A nanobody against a Vibrio OmpR/PhoB-type domain

A protein surface that mixes hydrocarbon with charge asks two things of a partner: its nonpolar side chains must be covered, and any polar group taken out of water must find a new hydrogen bond. The site studied here, on an OmpR/PhoB-type domain-containing protein from Vibrio, posed this problem where a helix met the strands at the start of the chain. The binder was a nanobody of 120 residues, numbered sequentially along its chain rather than by an antibody convention. All structures were computed, and every statement about binding rests on a prediction for the modelled interface, not on a measurement.

Target sequence: MNNEIYLGDLTLDTETRNITNKQGNKIHLRPHLFAVLCLLLENPGQPVPRKDIVSVCWDNQPMPTQALTNVVYYLRNVFIRLRVSNIKIVTIPRYGYTLFIIPNTDERDRLASEKHPKASTQQLSSAHSGE

Starting nanobody: DVQLVESGGGLVQPGGSLRLSCAASGDTSRIIRMGWYRQAPGKQRELVATISVAGFIKYADSVKGRFTISRDNAKNTVYLQMNSLRPEDTAVYYCNAHAINLPPGAVDYWGQGTLVTVSS

The two are predicted to dock like this:
């Protein structure tokens, strides 16, 4: 697997756990932030139950009652600080969380006319914000 | 697109070992999980082992303790060390790569498969 994962406007370095925007601004993710982000990325657009996130990311170890909620809060803050709007984590009440990756307008138009996954990354410099 | 090339299959006696390799090439920058599935004649393809970019590892119950998945990120390669092989492990083994595709979500890529035969 590649050490760098491209996520639209972001690059995730899996060795260092650094997340970098297209301007080169970099934030280091503590282990649980990295683990939860990666788990949600495995299931884009699919709700992941809280119990599954806790089981995988905390390895069934004891944890504070609000630890997952706090990790999600900090991850959302990371996206705000990096000025990235094409990745969103949505709370599904009483169930869990869903991560969405939203193409910008240029990527959406290209995807509608093409069927290649790699076409989704060439428009990272677009000024259009995703939802 | 992503291309996956498996190697390391063959004929082996019960109790023997094999090491499978899967090299990924092409647009690998969106791959978030790789792994191995297998399909025996007359059966559906089943998960054997997976490893994610975060290091999450999953095994089928039937192979726990005998098989080990590992990775070399510099080579874009995953390995399956198969020890204590049994006739029931006979199958075509497929490499899978699970990659992020912008909406509607993710896409799976598959290799051509490598045959593992465990027989006396």
């Amino acid at each position: 697997m590649n050490n760098e994962i491209y996520l639209g406007d972001l690059t995730l370095d899996t060795e260092t756990r650094n997340i970098t925007n297209k301007q080169g601004n970099k934030i280091h993710l503590r282990p649980h932030l990295f683990a939860v982000l990666c788990l949600l990325l495995e299931n884009p657009g699919q709700p992941v139950p809280r119990k599954d996130i806790v089981s995988v990311c905390w390895d069934n170890q004891p944890m504070p009652t609000q630890a997952l909620t706090n990790v999600v809060y900090y991850l959302r803050n990371v996206f705000i600080r990096l000025r990235v709007s094409n990745i969103k984590i949505v709370t599904i009440p009483r169930y869990g969380y869903t991560l969405f990756i939203i193409p910008n307008t240029d990527e959406r138009d290209r995807l509608a006319s093409e069927k290649h996954p790699k076409a989704s990354t060439q428009q990272l410099s677009s000024a259009h914000s995703g939802e | 697109d992503v291309q996956l090339v498996e190697s390391g299959g063959g004929l082996v006696q019960p109790g023997g070992s094999l090491r499978l390799s899967c090299a990924a090439s092409g647009d690998t920058s969106r791959i978030i999980r790789m792994g191995w599935y297998r399909q025996a004649p007359g059966k559906q393809r089943e998960l054997v082992a997976t490893i994610s970019v975060a290091g999450f590892i999953k095994y089928a119950d039937s192979v726990k303790g005998r098989f080990t998945i590992s990775r070399d990120n510099a080579k874009n390669t995953v390995y399956l060390q198969m020890n204590s092989l049994r006739p029931e492990d006979t199958a075509v083994y497929y490499c899978n790569a699970h990659a992020i595709n912008l909406p509607p979500g993710a896409v799976d890529y598959w290799g051509q498969g490598t045959l593992v035969t465990v027989s006396s």

In the starting model, the nanobody's CDR1 lay along the target's Tyr6, Leu41 and Glu42, with Arg33 forming a salt bridge to the glutamate. CDR2 covered the helical surface around the target's Phe34, Cys38 and Leu39, while framework residues met its first three residues. Each design was made from the parent sequence, the best obtained up to that point, and compared with it.

The first replacement was Leu102→Ala in CDR3, where the leucine had rested against the target's Ile101. The design ranked level with the parent sequence and was not kept. Alanine made no lasting contact, and a hydrogen bond from framework Asn73 to the target's Asn3 also disappeared, so neither interaction seemed essential.

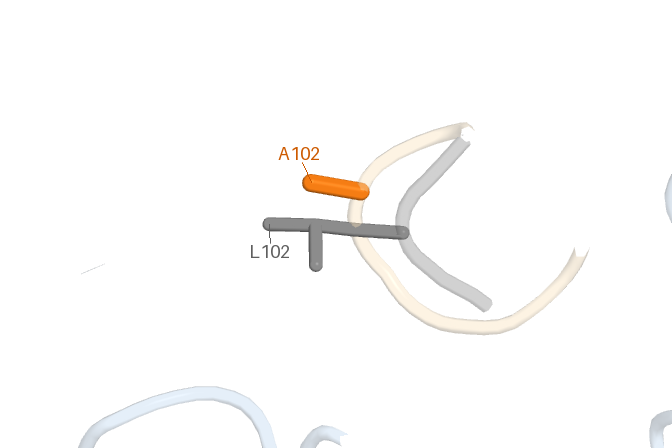
Leu102→Ala, with the old binder laid onto the new pose and no target residue near enough to draw; in the close-ups, old side chains are gray, new ones orange and target residues blue. Here and below, any dashes link polar atoms that lie close in one sampled model; the text follows the consensus of the predictions, so the two can differ.

Tyr109→Met altered a CDR3 residue that had no steady contact with the target. Predicted binding was essentially unchanged, and the tyrosine stayed. Methionine found no partner either, as suited a position outside the interface.

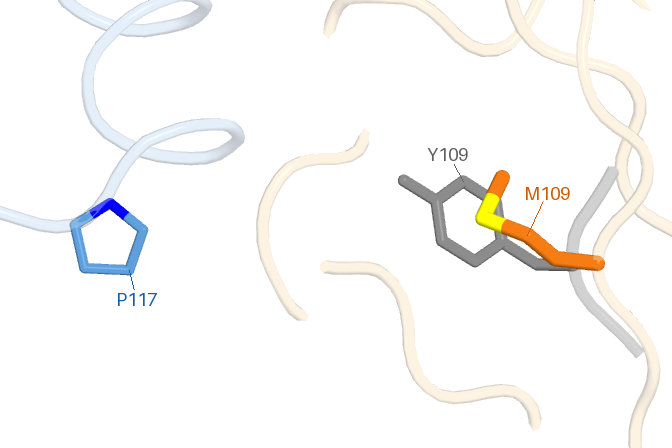
Tyr109→Met, shown with the target's Pro117.

Pro103→Tyr replaced a CDR3 proline that lay against a target proline of the same number. This design was predicted to bind better and became the parent sequence. In a shifted pose, the tyrosine kept that contact and also reached the target's Leu111. The larger ring may have covered more nonpolar surface, although removing a proline could also have let the loop settle differently.

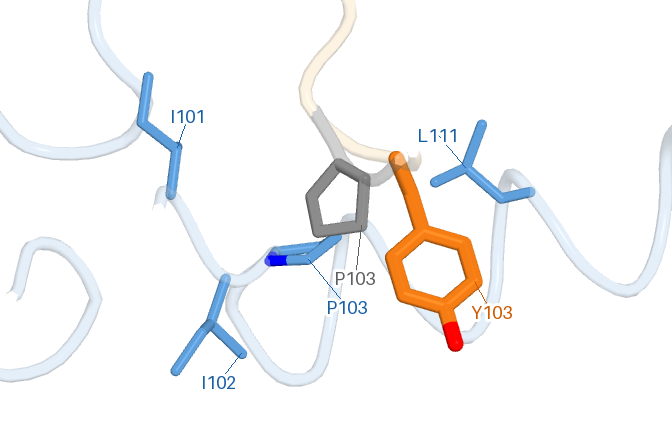
Pro103→Tyr, with the target's Ile101, Ile102, Pro103 and Leu111.

Three CDR1 replacements were made together: Ser29→Gly, Ile31→Val and Ile32→Met. Ser29 had touched the target's Tyr6 and shared a backbone hydrogen bond with it, Ile31 had grazed Met1 and Ile5, and Ile32 had leaned on Leu41 and Glu42. The design ranked higher, and all three were carried forward. The pose shifted, with Gly29 keeping the backbone bond and Val31 still only grazing the target. Met32 added Ile5 and Cys38 to the isoleucine's partners, and the binder's Ala54 picked up contact with Phe34. A flexible, unbranched methionine plausibly filled the space between strand and helix more completely, but the gain could not be assigned to any one replacement.

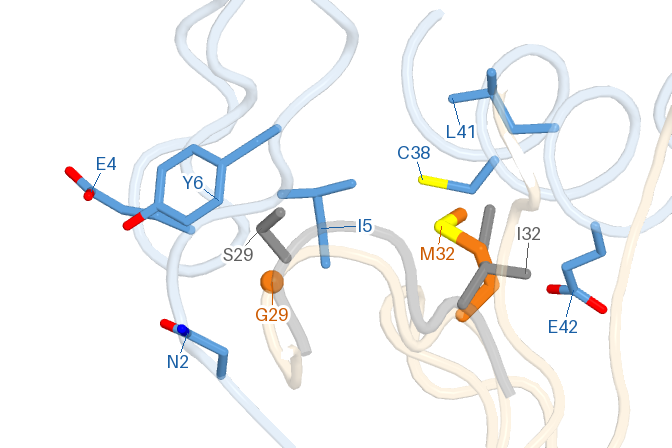
Ile32→Met and Ser29→Gly, with target residues including Ile5, Tyr6, Cys38, Leu41 and Glu42.

Met32→Asn then changed the side chain lying among the target's Ile5, Cys38, Leu41 and Glu42. It scored far below the parent sequence and was discarded. No reliable bound arrangement emerged. Since both isoleucine and methionine had been accommodated, the likely difficulty was a short, polar amide in a largely nonpolar recess, where it would give up water for little return.

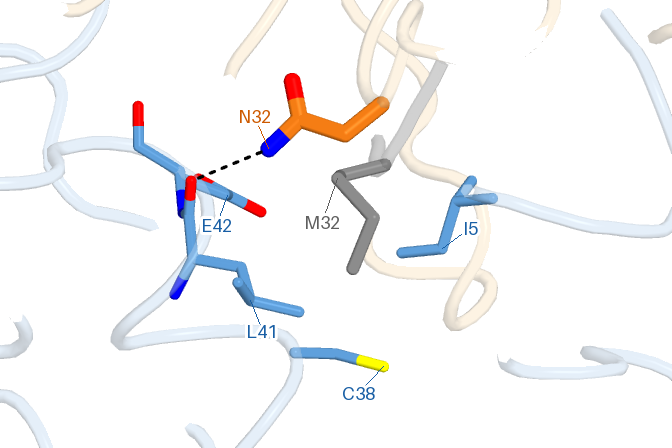
Met32→Asn, with the target's Ile5, Cys38, Leu41 and Glu42.

In CDR2, Ser52→Tyr replaced a serine that was hydrogen-bonded to the target's Glu42 in the parent sequence. Predicted binding was much worse, so the serine remained. The tyrosine touched Leu39, Glu42 and Val56 but did not make the hydrogen bond. The pose shifted, and despite some new contacts elsewhere, the binder's Phe56 lost Leu39 and its Ala106 lost Pro44. The rigid ring probably crowded the glutamate and displaced its own neighbour without supplying a polar partner.

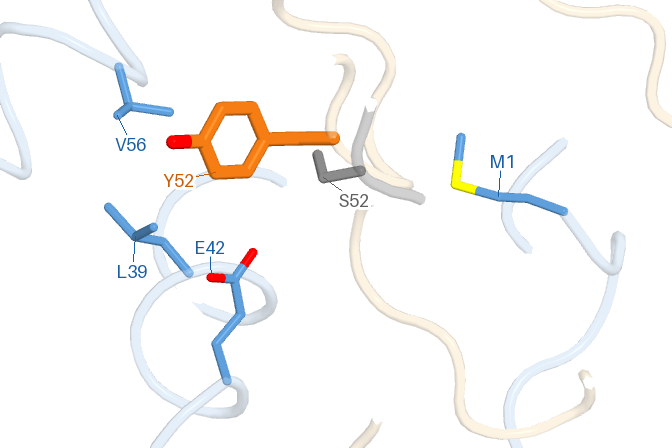
Ser52→Tyr, with the target's Met1, Leu39, Glu42 and Val56.

Met34→Ala shortened a CDR1 side chain that rested on the target's Met1. The ranking hardly moved, and the replacement was not retained. Alanine only brushed Met1, and in the shifted pose the binder's Asn73 lost its hydrogen bond to that residue's backbone. Met34 was just one of several residues around the target's N-terminus, which may explain why it could be spared.

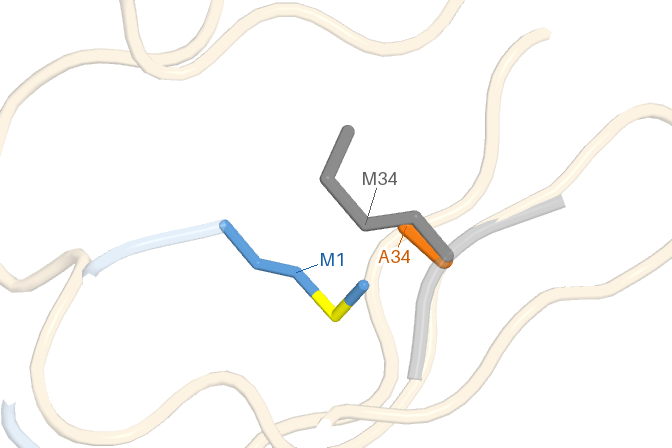
Met34→Ala, with the target's Met1.

Thr28→Arg involved a CDR1 residue in glancing contact with the target's Asn2. This design scored about the same as the parent sequence, which was left as it was. Arginine came no closer to a real interaction, and framework Asn76 lost its hydrogen bond to the Asn2 backbone. The side chain probably faced mostly solvent.

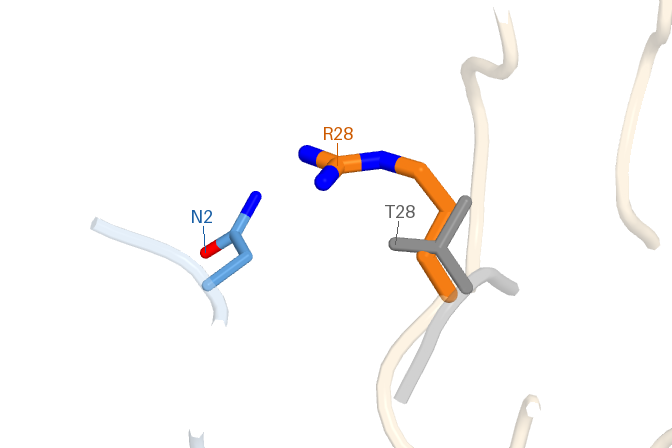
Thr28→Arg, with the target's Asn2.

Gly29→Leu added a side chain where the binder's backbone was hydrogen-bonded to that of the target's Tyr6. The design ranked far lower and was dropped. The complex could not be modelled with confidence. Serine and glycine had both allowed the bond, suggesting that the close approach of the two backbones left room for a small residue but not for leucine.

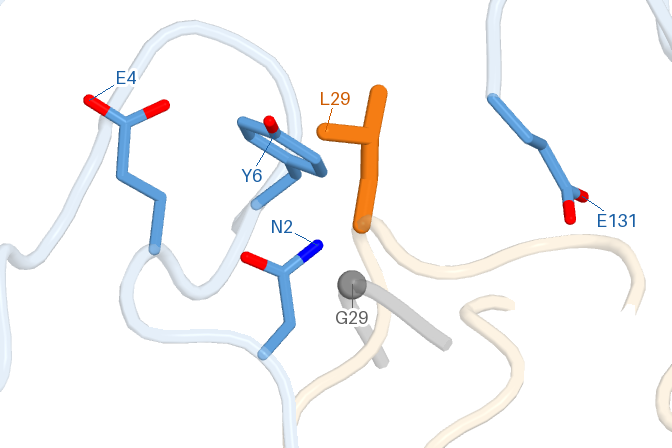
Gly29→Leu, with the variant laid onto the earlier design's pose beside the target's Asn2, Glu4, Tyr6 and Glu131.

At the adjacent position, Arg30→Asn replaced an arginine that only skimmed the target's Tyr6. It was predicted to bind worse and was not adopted. Asn30 formed a hydrogen bond to the Tyr6 backbone, but the bond from Gly29 vanished, as did Val53's contact with the target's Ile5 and Asn73's bond to Met1. New CDR3 contacts with the target's Pro44 and Ile101 evidently did not compensate. The added hydrogen bond seemed to have come at the expense of a better-placed one.

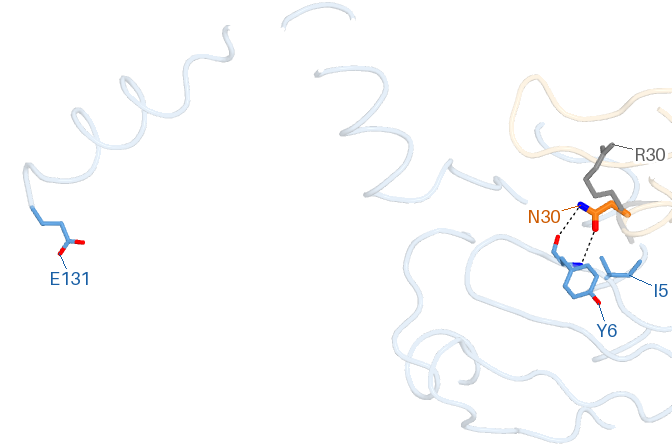
Arg30→Asn, with the target's Ile5, Tyr6 and Glu131.

Another design combined Ser52→Thr, Ala54→Leu and Phe56→Leu in CDR2. The serine had bonded to the target's Glu42, the alanine had sat against Phe34 and Cys38, and the phenylalanine had covered Ala35, Leu39 and Val56. The combination scored below the parent sequence, and none of it was kept. Leu54 added Ala35 to its contacts, but Thr52 lost the hydrogen bond and Leu56 retained only a faint touch on Val56. The pose also shifted, separating Val53 from the target's Thr14 and Tyr103 from Leu111. Loss of either the polar bond or the aromatic cover could have been responsible.

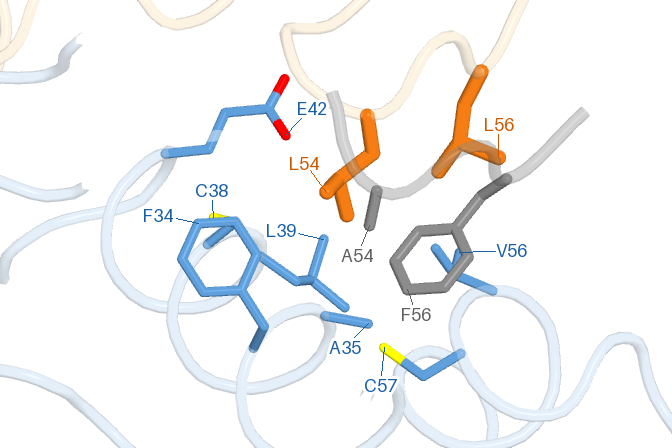
Ala54→Leu and Phe56→Leu, with target residues including Phe34, Ala35, Cys38, Leu39 and Val56.

Asn101→Gly removed a CDR3 side chain that had no persistent target contact. The design ranked higher and took over as the parent sequence. Glycine made no contact either, and in the shifted pose Tyr103 left the target's Leu111. The contacts did not explain the gain; glycine may have allowed a more comfortable loop conformation.

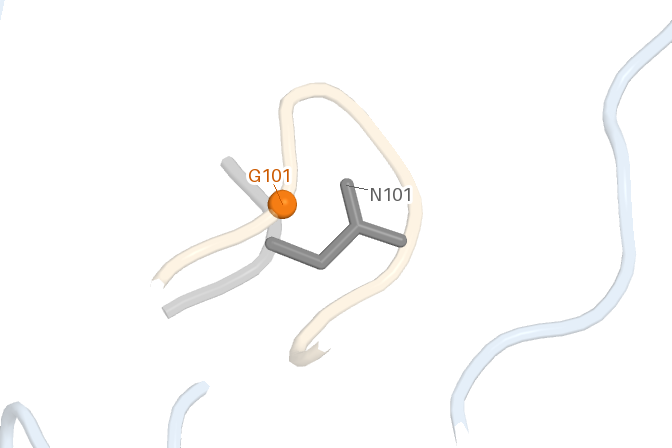
Asn101→Gly, with no target residue near enough to draw.

Arg30→Met, Val53→Leu and Gly105→Arg changed all three CDRs at once. Arg30 had lightly touched the target's Tyr6, Val53 had fitted against Ile5 and Cys38, and Gly105 had just reached Pro44. The result ranked far below the parent sequence and was set aside. The nanobody adopted a different pose, with Met30 on Ile5 and Tyr6, Leu53 on Ile5 and Thr14 but off Cys38, and Arg105 without a steady partner. Extra bulk may have prevented the earlier fit, though the three effects could not be separated.

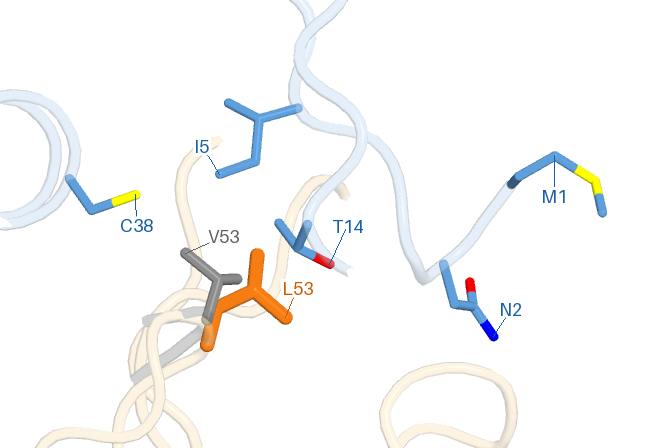
Val53→Leu, with the target's Met1, Asn2, Ile5, Thr14 and Cys38.

Ser52→Arg returned to the serine bonded to the target's Glu42. No appreciable change in binding was predicted, and serine was retained. Arginine formed a salt bridge with Glu42 and touched Val56. As the pose shifted, the binder's Phe56 gained Cys57 and His98 bonded to Asn43, but Val53 and Ala54 both left Cys38, and Ile100 left Ile101. Gains and losses apparently balanced. Set beside the tyrosine variant, this suggested that a large side chain was tolerable here if it was flexible and paired with the carboxylate.

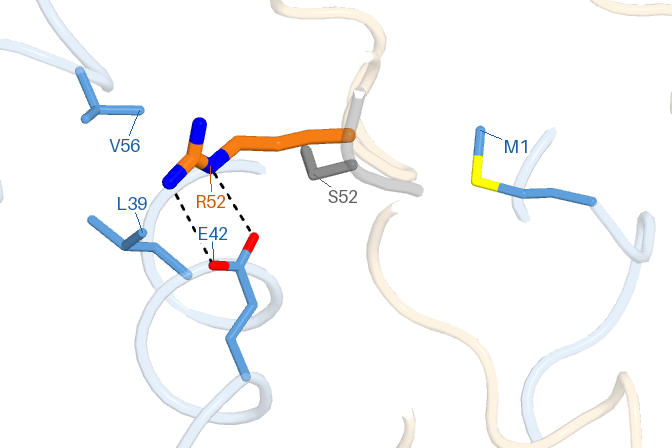
Ser52→Arg, with the target's Met1, Leu39, Glu42 and Val56.

Val53→Met lengthened the CDR2 side chain lodged against the target's Ile5 and Cys38. This design ranked lower, and valine stayed. Like leucine before it, methionine touched Ile5 and Thr14 but not Cys38. The pose shifted, and the binder's Met34, Ile51 and Arg71 all lost their hold on the target's Met1. The space probably suited a compact side chain, with a longer one prying neighbouring contacts apart.

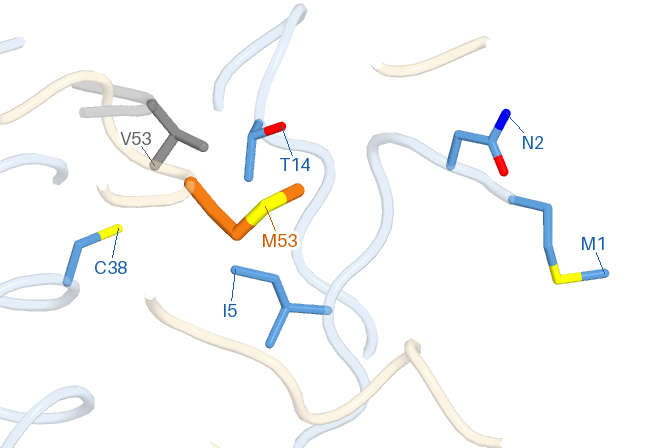
Val53→Met, with the target's Met1, Asn2, Ile5, Thr14 and Cys38.

Gly29→Leu was also combined with Tyr103→Ser and Gly105→Asp. Gly29 had supplied the backbone bond to the target's Tyr6, Tyr103 by then had no steady contact, and Gly105 lay at the edge of Pro44. The design was predicted to bind much worse and was rejected. It yielded no dependable pose. Leu29 alone had done the same in an earlier parent sequence, so little could be inferred about the two CDR3 replacements.

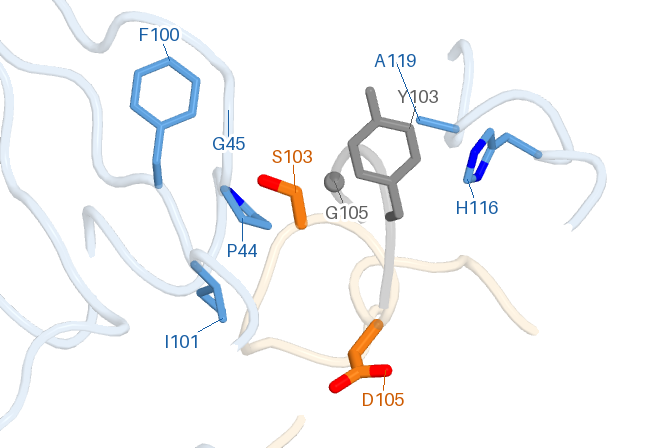
Tyr103→Ser and Gly105→Asp, with the variant laid onto the earlier design's pose near target residues including Pro44, Gly45, Phe100 and Ile101.

The best design overall was the one obtained with Asn101→Gly, which also carried Ser29→Gly, Ile31→Val, Ile32→Met and Pro103→Tyr. It ranked far above the starting nanobody, and its interface was predicted with confidence.

Final nanobody: DVQLVESGGGLVQPGGSLRLSCAASGDTGRVMRMGWYRQAPGKQRELVATISVAGFIKYADSVKGRFTISRDNAKNTVYLQMNSLRPEDTAVYYCNAHAIGLYPGAVDYWGQGTLVTVSS

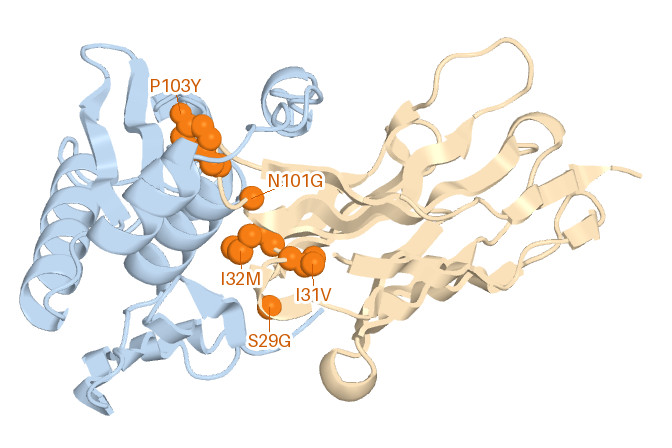
The whole final complex, with the target pale blue, the binder pale orange and the side chains that differ from the start as orange spheres.

Taken together, the predictions favored a close fit of CDR1 and CDR2 to the target's first strand and the helix bearing Cys38. Binder position 29 called for a small residue that preserved the backbone bond to Tyr6, and position 32 for a nonpolar side chain, methionine in the best design, spanning Ile5, Cys38 and Leu41. Compact valine was preferred at 53, while Ala54 and the ring of Phe56 covered the neighbouring helical surface, although those two were never varied alone. The target's Glu42 was met by Arg33 and by a polar partner at 52, where serine and arginine scored alike, and framework Asn73 and Asn76 bonded to the target's N-terminal residues. In CDR3, Gly101 and Tyr103 were favored despite having no steady contacts in the final model, whereas the replacements at 28, 34, 102 and 109 made little difference. The predictions argued against bulk at 29, asparagine at 30 or 32, tyrosine at 52 and a longer side chain at 53, and more generally against new contacts bought by disturbing those already in place.